Biochemist: The target is a bacterial plasmid stabilization protein: MARHKLEISRTAERQLRKLPADDRRRVARAMVALGDEPHPPGSRKLTGYDDVFRVRVGVYRIIYSVASRTLVIIILKIGHRKDIYR

The starting binder is a nanobody: EVQLVESGGGVVQPGGSLRLSCAASGFDISDYLMYWYRQAAGIERELIASIFGRFVPDYVDSVKGRFTISRDNSENTMYLQMNSLRAEDTGLYYCASDKKPTSEPPGLEDLYWGQGTLVTVSS

Structure prediction before any mutation:
């Protein structure tokens, strides 16, 4: 299966840079893994959106879009689970 | 086939500088988390620095402020600029990347490795 190209929004980039280093590496590793498997076990589609998903990484959530036709994943938001939907 | 080839090691006096290179083939380094490890004699390899894409370098405390990761995506090459070198920086330096990325920290067996490049800091 072809790997998806990973892009990151400015919002998600800022959020990633604010994480503690260990958490940042863990979240970054999970983002890289999405390129090989855009729908890992435990990913969930967000209600009301086409092709927008969420995955858990510890206490953090990654919100991302998948464009399967062009093989692109855009990382939209990263945040603590209690803050991610605000 | 994934290959990583380190170069740039050598003998340098304390306080000196070296620039290491990691040339990668078989994948695009801009899409992956890349690591620098080092191994002093008689101990296990230790992570010293990492970079995700072009955005997020991280360093362990012992090298922070002295070592800088950079990349040239057009050459598919990662670099480690090492300044203010100390005797304790002596060792084999390896670049590495995940075989199969997951959110969990990798064990050494979960990484692709280069052959290593030797850095000796001695007076």
């Amino acid at each position: 299966m072809a790997r998806h190209k990973l892009e990151i929004s400015r919002t998600a980039e800022r959020q990633l840079r604010k994480l503690p280093a260990d958490d940042r590496r863990r979240v970054a590793r999970a983002m890289v893994a999405l390129g090989d498997e855009p729908h890992p076990p435990g990913s969930r589609k967000l209600t009301g959106y086409d092709d927008v998903f969420r995955v858990r990484v510890g206490v953090y959530r990654i919100i991302y879009s998948v464009a399967s036709r062009t093989l692109v994943i855009i990382i939209l938001k990263i945040g603590h689970r209690k803050d991610i939907y605000r | 086939e994934v290959q990583l080839v380190e170069s740039g090691g050598g003998v340098v006096q304390p306080g000196g500088s070296l620039r290491l290179s990691c040339a990668a083939s078989g994948f695009d380094i801009s899409d992956y988390l890349m690591y620098w490890y080092r191994q002093a004699a008689g101990i296990e390899r230790e992570l010293i620095a990492s970079i995700f894409g072009r955005f997020v370098p991280d360093y362990v405390d012992s090298v922070k402020g002295r070592f800088t990761i950079s990349r040239d995506n057009s050459e598919n090459t990662m670099y480690l600029q090492m300044n203010s070198l100390r005797a304790e920086d002596t060792g084999l330096y390896y670049c590495a990347s995940d075989k199969k990325p997951t959110s969990e920290p990798p064990g050494l067996e979960d990484l692709y490795w280069g052959q290593g490049t030797l850095v000796t800091v001695s007076s």

Where do they meet?

Structural biologist: Mostly along the target's helices. Numbering each chain sequentially, CDR1 meets target Arg3 and Lys5, CDR2 covers a hydrophobic patch and reaches target Arg24 and Arg25, and CDR3 lies around target Arg29. All structures and binding effects here are computed, not measured. Each trial is compared with the template, the best design so far.

Biochemist: What does S30E/E104Q do?

Structural biologist: It is predicted to be harmful. Binder Ser30 grazes target Lys5, and the binder's Glu104 backbone hydrogen-bonds to target Arg29. The variant cannot be placed reliably, and neither replacement can be singled out.

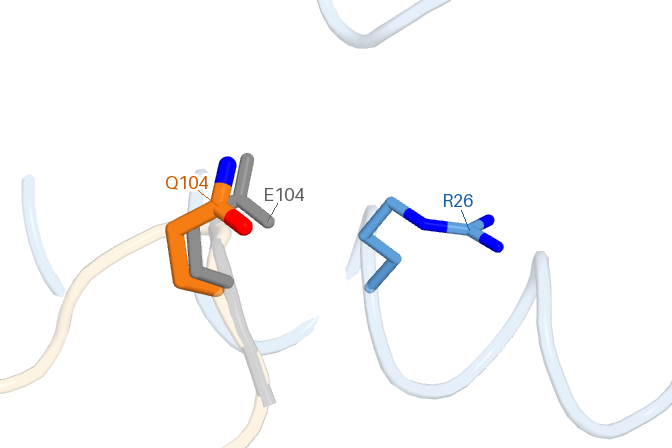
E104Q beside target Arg26, with the old side chain gray, the new one orange and the target blue. Dashes in these pictures mark polar contacts in a single prediction; the text follows the consensus of the predictions, so the two can differ.

Biochemist: And T102V/S103P, in CDR3?

Structural biologist: The pair is predicted to be helpful and enters the template. The old residues only skim the target. Both new ones hydrogen-bond through their backbones to target Arg29, and Pro103 rests against target Arg26 and Val57. Stiffer residues may steady the loop, though their contributions are not separated.

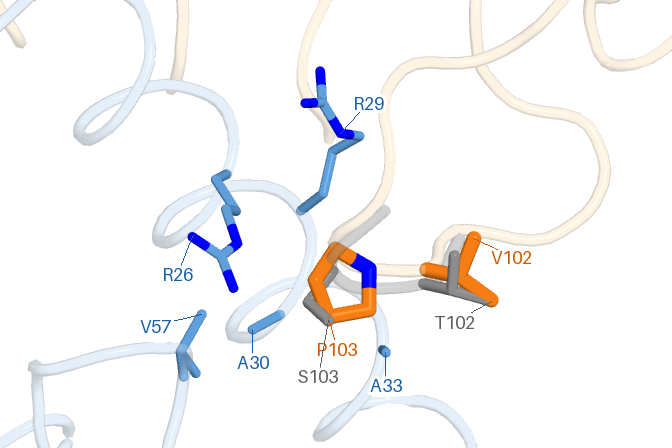
T102V/S103P with target Arg26, Arg29, Ala30, Ala33 and Val57.

Biochemist: What about Y32K, in CDR1?

Structural biologist: It is predicted to be helpful and is carried forward. Lysine keeps tyrosine's packing against target Arg3 and Val32, but trades a hydrogen bond to that arginine for a nearby like charge. The benefit may come from its neighbours: binder Asp28 gains a salt bridge to target Lys5, while binder Asp31 gains one to target Arg3 and a hydrogen bond to the target's Leu6 backbone.

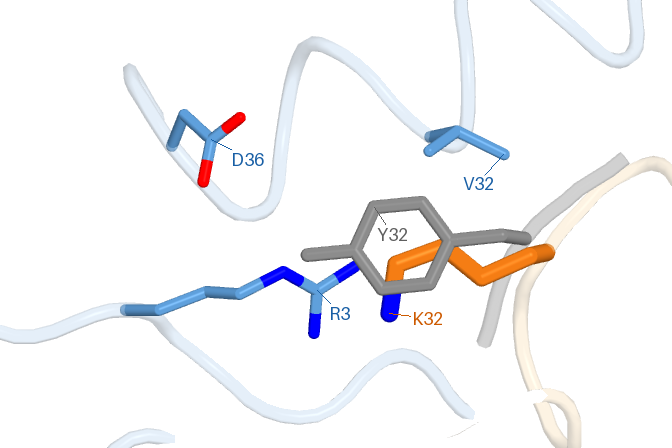
Y32K with target Arg3, Val32 and Asp36.

Biochemist: And L33W, next door?

Structural biologist: That is predicted to be very harmful. Binder Leu33 lies against target Arg25 and Arg29, and tryptophan yields no dependable complex, perhaps because its rings lack room.

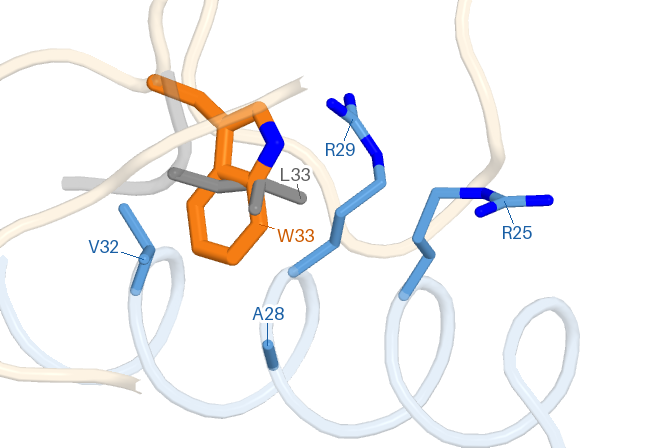
L33W with target Arg25, Ala28, Arg29 and Val32.

Biochemist: How does D58Q fare, in CDR2?

Structural biologist: The prediction is strongly harmful. Binder Asp58 forms salt bridges with target Arg24 and Arg25. Neutral glutamine cannot offset those charges, which may explain why the variant finds no convincing position.

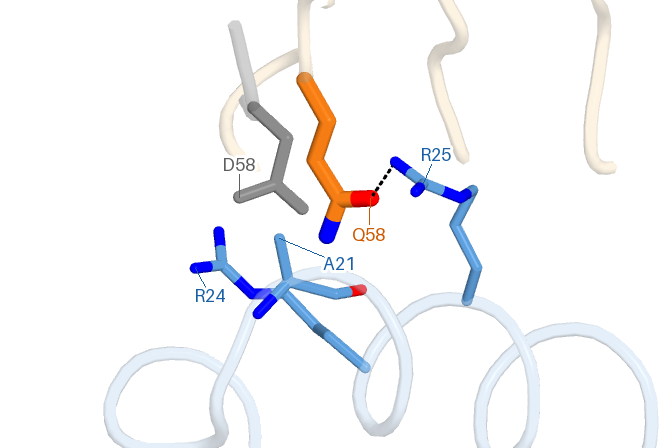
D58Q with target Ala21, Arg24 and Arg25.

Biochemist: What happens with P103D?

Structural biologist: It is predicted to be very harmful. Proline contacts target Arg26, Arg29 and Val57, whereas the aspartate variant has no reliable placement. An acid might seem suited to these arginines, but proline's shape probably matters more.

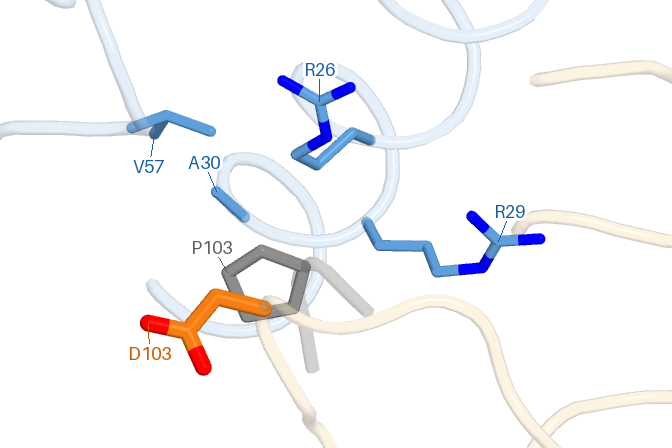
P103D with target Arg26, Arg29, Ala30 and Val57.

Biochemist: And Y35W/V56Q?

Structural biologist: Together they are predicted to be severely harmful. Binder Tyr35 hydrogen-bonds to target Arg29, and binder Val56 sits against target Leu16 and Arg24. One replacement removes a hydroxyl and the other adds polarity, but with no trustworthy structure the cause stays open.

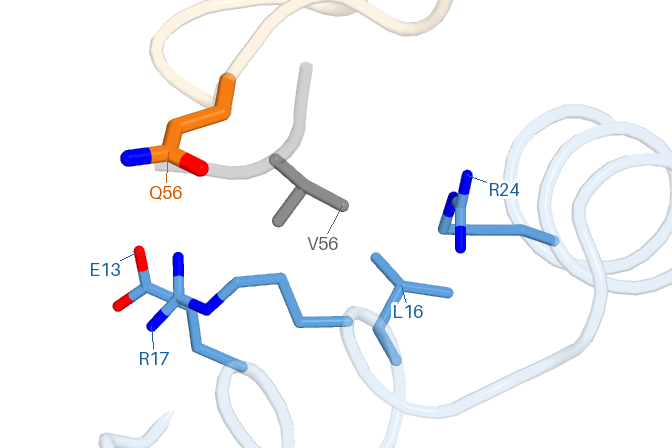
V56Q with target Glu13, Leu16, Arg17 and Arg24.

Biochemist: What about P103W?

Structural biologist: This is predicted to be very harmful, with no credible arrangement replacing proline's contacts at target Arg26, Arg29 and Val57. Since aspartate and tryptophan both fare badly, the loop may depend on proline's compact, constrained ring.

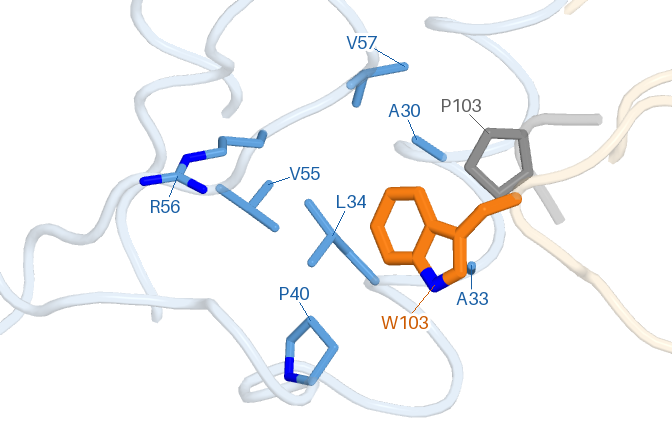
P103W with target residues including Ala30, Ala33, Leu34 and Val57.

Biochemist: Back in CDR1, what does D31Y do?

Structural biologist: It is predicted to be harmful. Tyrosine touches target Ile8 but gives up aspartate's salt bridge to target Arg3 and hydrogen bond to the target's Leu6 backbone. Binder Asp28 and Ser30 also release target Lys5, so the new packing seems to cost a polar network.

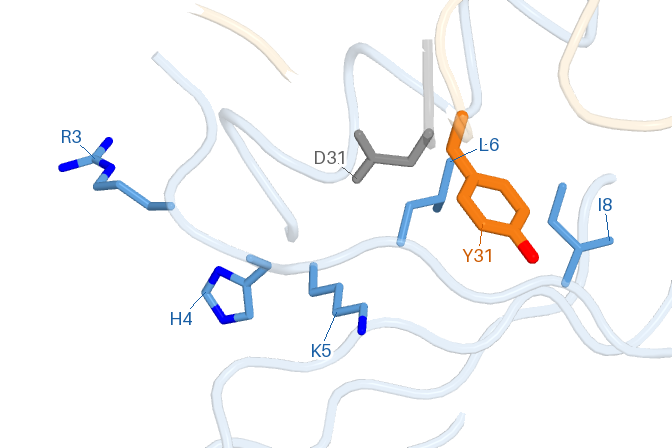
D31Y with target Arg3, His4, Lys5, Leu6 and Ile8.

Biochemist: And P57T, in CDR2?

Structural biologist: Predicted to be helpful, it joins the template. Proline has no lasting contact, and threonine only brushes target Arg24. However, the backbones of binder Arg54 and Phe55 gain hydrogen bonds to target Glu13, suggesting that the loop settles differently. In exchange, binder Arg54 approaches the like-charged target Arg10, binder Tyr35 and Pro101 lose contacts with target Arg29, and binder Pro103 leaves target Val57.

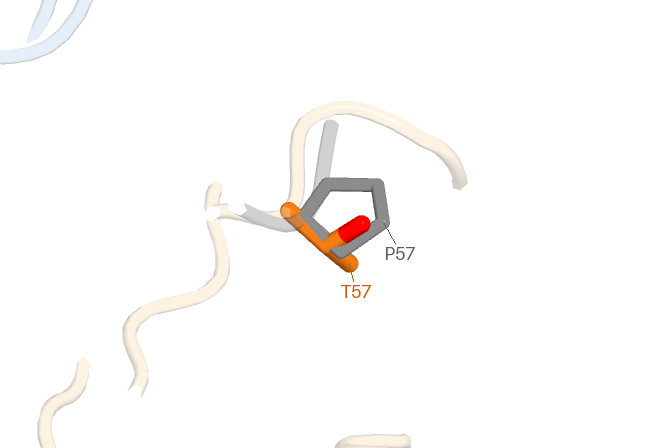
P57T, with no target residue close enough to draw.

Biochemist: What does K32W change?

Structural biologist: It is predicted to be harmless but no improvement, so lysine stays. Tryptophan removes the positive charge near target Arg3 and packs against target Arg3 and Val32. The contacts do not explain why this brings no gain.

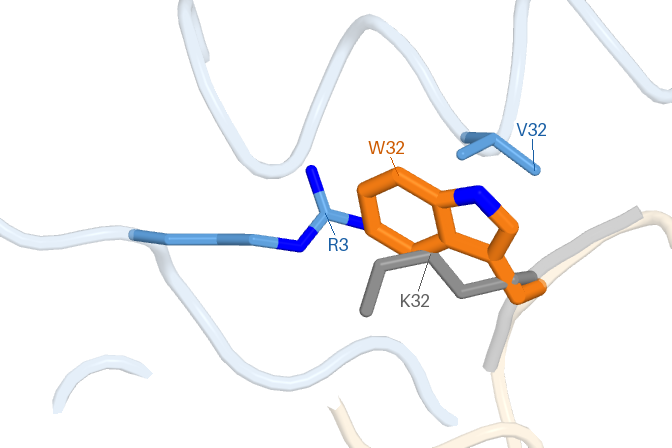
K32W with target Arg3 and Val32.

Biochemist: How about D58L?

Structural biologist: Leucine is predicted to be very harmful. It lies against target Ala21, Arg24 and Arg25 without aspartate's salt bridges. Binder Phe52 also loses packing with target Leu16 and Ala28, and new polar contacts elsewhere apparently cannot compensate.

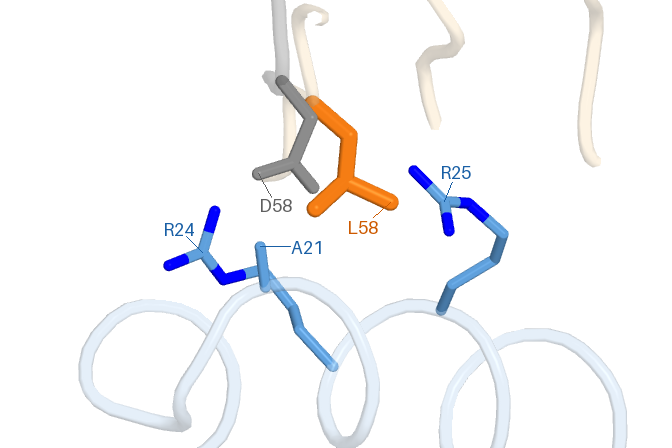
D58L with target Ala21, Arg24 and Arg25.

Biochemist: And D31S?

Structural biologist: The predicted effect is harmful. Serine still touches target Leu6 but loses the hydrogen bond there and the salt bridge to target Arg3, although binder Arg54 gains a bridge to target Glu13. Both small and large neutral residues fall short, suggesting that the charge matters.

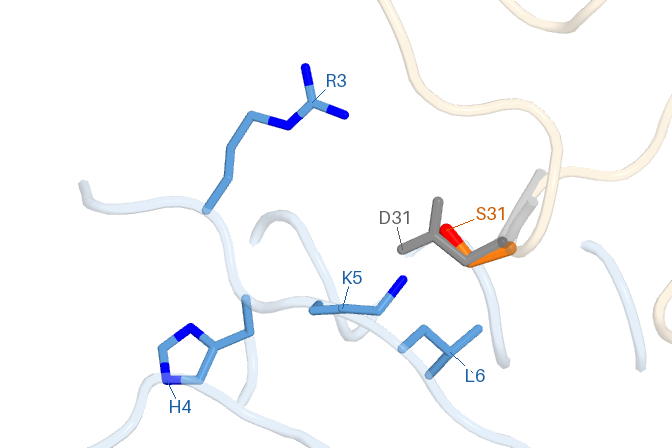
D31S with target Arg3, His4, Lys5 and Leu6.

Biochemist: What comes of E104L/P105G, in CDR3?

Structural biologist: The pair is predicted to be very harmful. Position 105 grazes target Arg29 either way, but binder residues 102 to 104 lose their backbone hydrogen bonds to it, even as binder Tyr35 and Pro101 regain contact. Glycine's flexibility, the missing acid or both could be responsible.

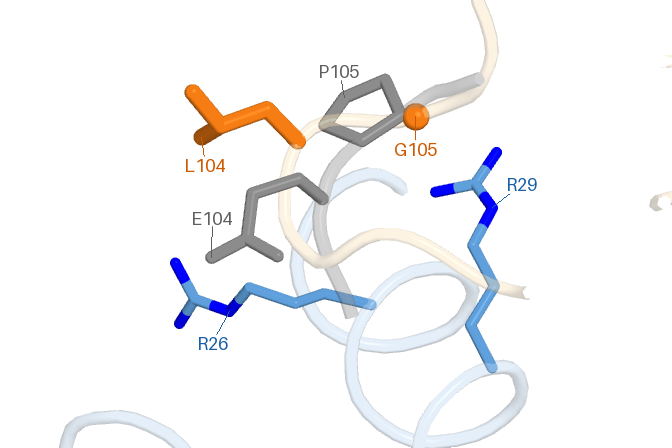
E104L/P105G with target Arg26 and Arg29.

Biochemist: And G53A/R54S, in CDR2?

Structural biologist: These are predicted to be harmless, without benefit, so the template stands. Like glycine, alanine only skims the target. Serine keeps the backbone bond to target Glu13 and removes the like charge near target Arg10, which apparently costs little.

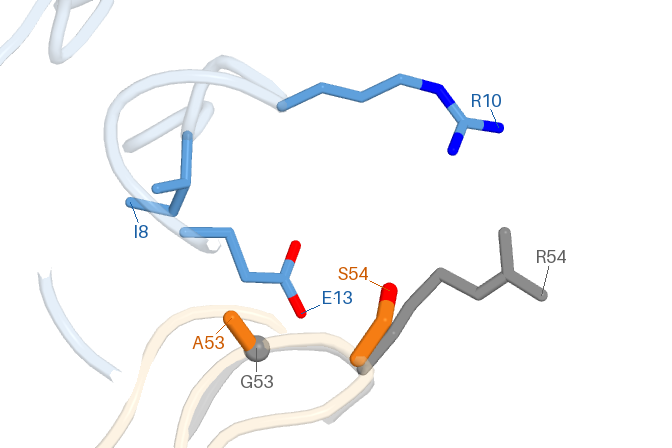
G53A/R54S with target Ile8, Arg10 and Glu13.

Biochemist: What about D58N/E104D?

Structural biologist: That combination is predicted to be strongly harmful. Binder Asn58 hydrogen-bonds to target Arg24, but the salt bridges vanish, while the shorter Asp104 loses its backbone bond to target Arg29. Either loss could matter.

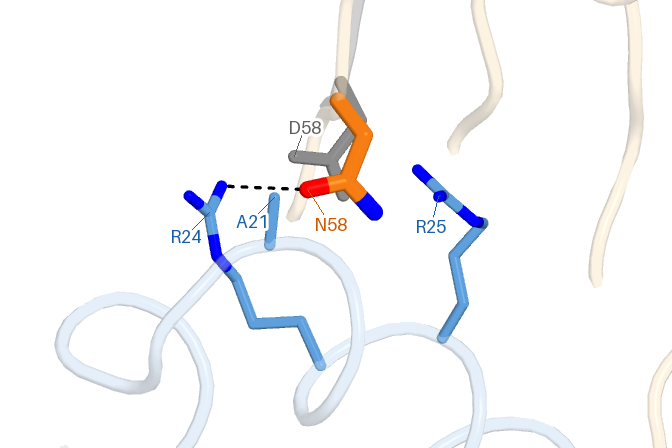
D58N with target Ala21, Arg24 and Arg25.

Biochemist: And V56L/D58E?

Structural biologist: It is predicted to be harmful. Binder Leu56 keeps contact with target Leu16 and Arg17 but loses target Glu13 and Arg24. Binder Glu58 bridges to target Arg24 alone, and CDR2's backbone bonds to target Glu13 disappear. Both replacements preserve the chemistry, so added length may be the problem.

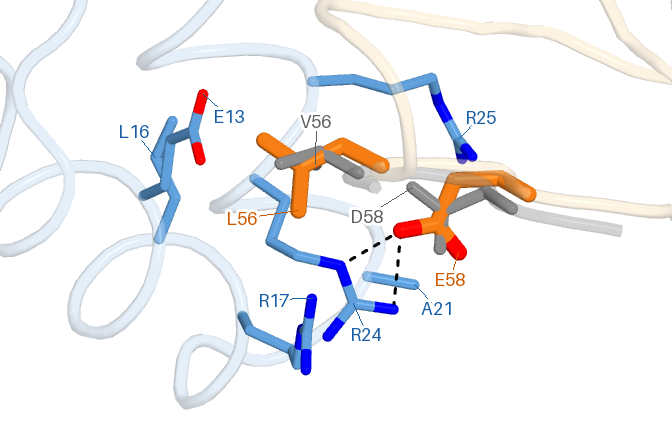
V56L/D58E with target Glu13, Leu16, Arg17, Ala21, Arg24 and Arg25.

Biochemist: What does R54K do?

Structural biologist: It is predicted to be neutral and is not kept. Lysine just brushes target Glu13, losing both the backbone bond there and the like-charge encounter with target Arg10. Those effects may cancel.

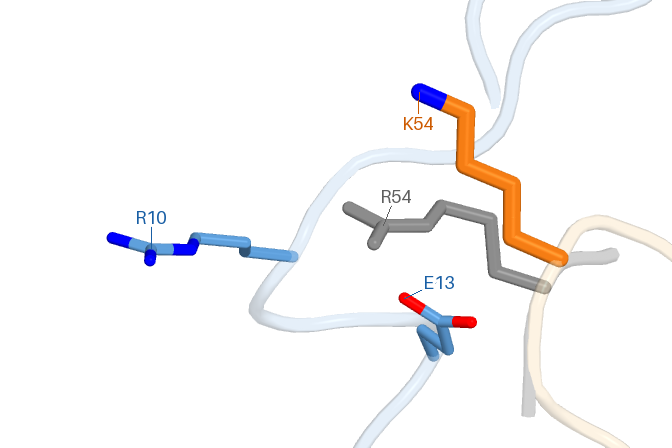
R54K with target Arg10 and Glu13.

Biochemist: And E104W?

Structural biologist: Tryptophan is predicted to be very harmful. It spreads over target Arg25, Arg26 and Arg29, but binder positions 103 and 104 lose their backbone bonds to target Arg29, and binder Pro101 leaves target Val32. Extra packing seems a poor substitute.

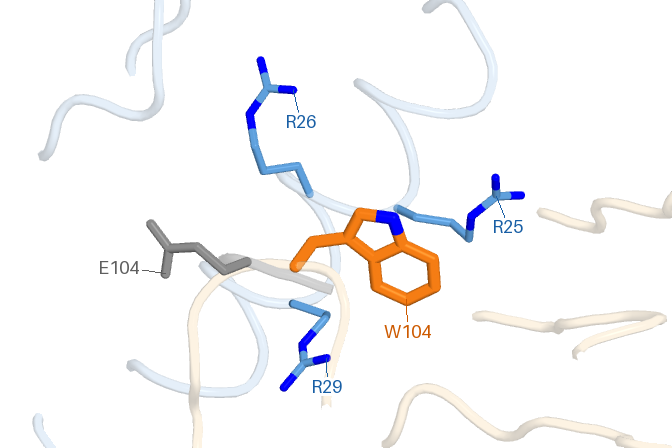
E104W with target Arg25, Arg26 and Arg29.

Biochemist: Which design comes out best?

Structural biologist: The one carrying Y32K/P57T/T102V/S103P: EVQLVESGGGVVQPGGSLRLSCAASGFDISDKLMYWYRQAAGIERELIASIFGRFVTDYVDSVKGRFTISRDNSENTMYLQMNSLRAEDTGLYYCASDKKPVPEPPGLEDLYWGQGTLVTVSS

It is predicted to be far better than the start, with moderate confidence in its interface.

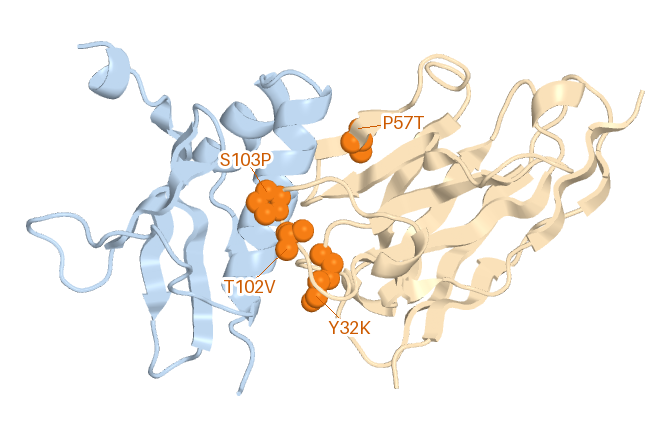
The final complex, with the target pale blue, the binder pale orange and side chains that differ from the start as orange spheres.

Biochemist: So what does this target want from a binder?

Structural biologist: The predictions favor well-placed acids around a hydrophobic centre. Binder Asp58 pairs with target Arg24 and Arg25, and binder Asp31 with target Arg3. Between them, binder Phe52, never varied here, covers target Leu6, Leu16, Ala28, Met31 and Val32, with the binder's modestly sized Leu33 and Val56 nearby.

They also favor loops that offer backbone hydrogen bonds: binder Val102, Pro103 and Glu104 around target Arg29, and a Thr57-containing CDR2 against target Glu13. Binder positions 32, 53 and 54 tolerate some variety. The predictions argue against removing the acid at 31 or 58, replacing Pro103, or putting tryptophan at 33 or 104.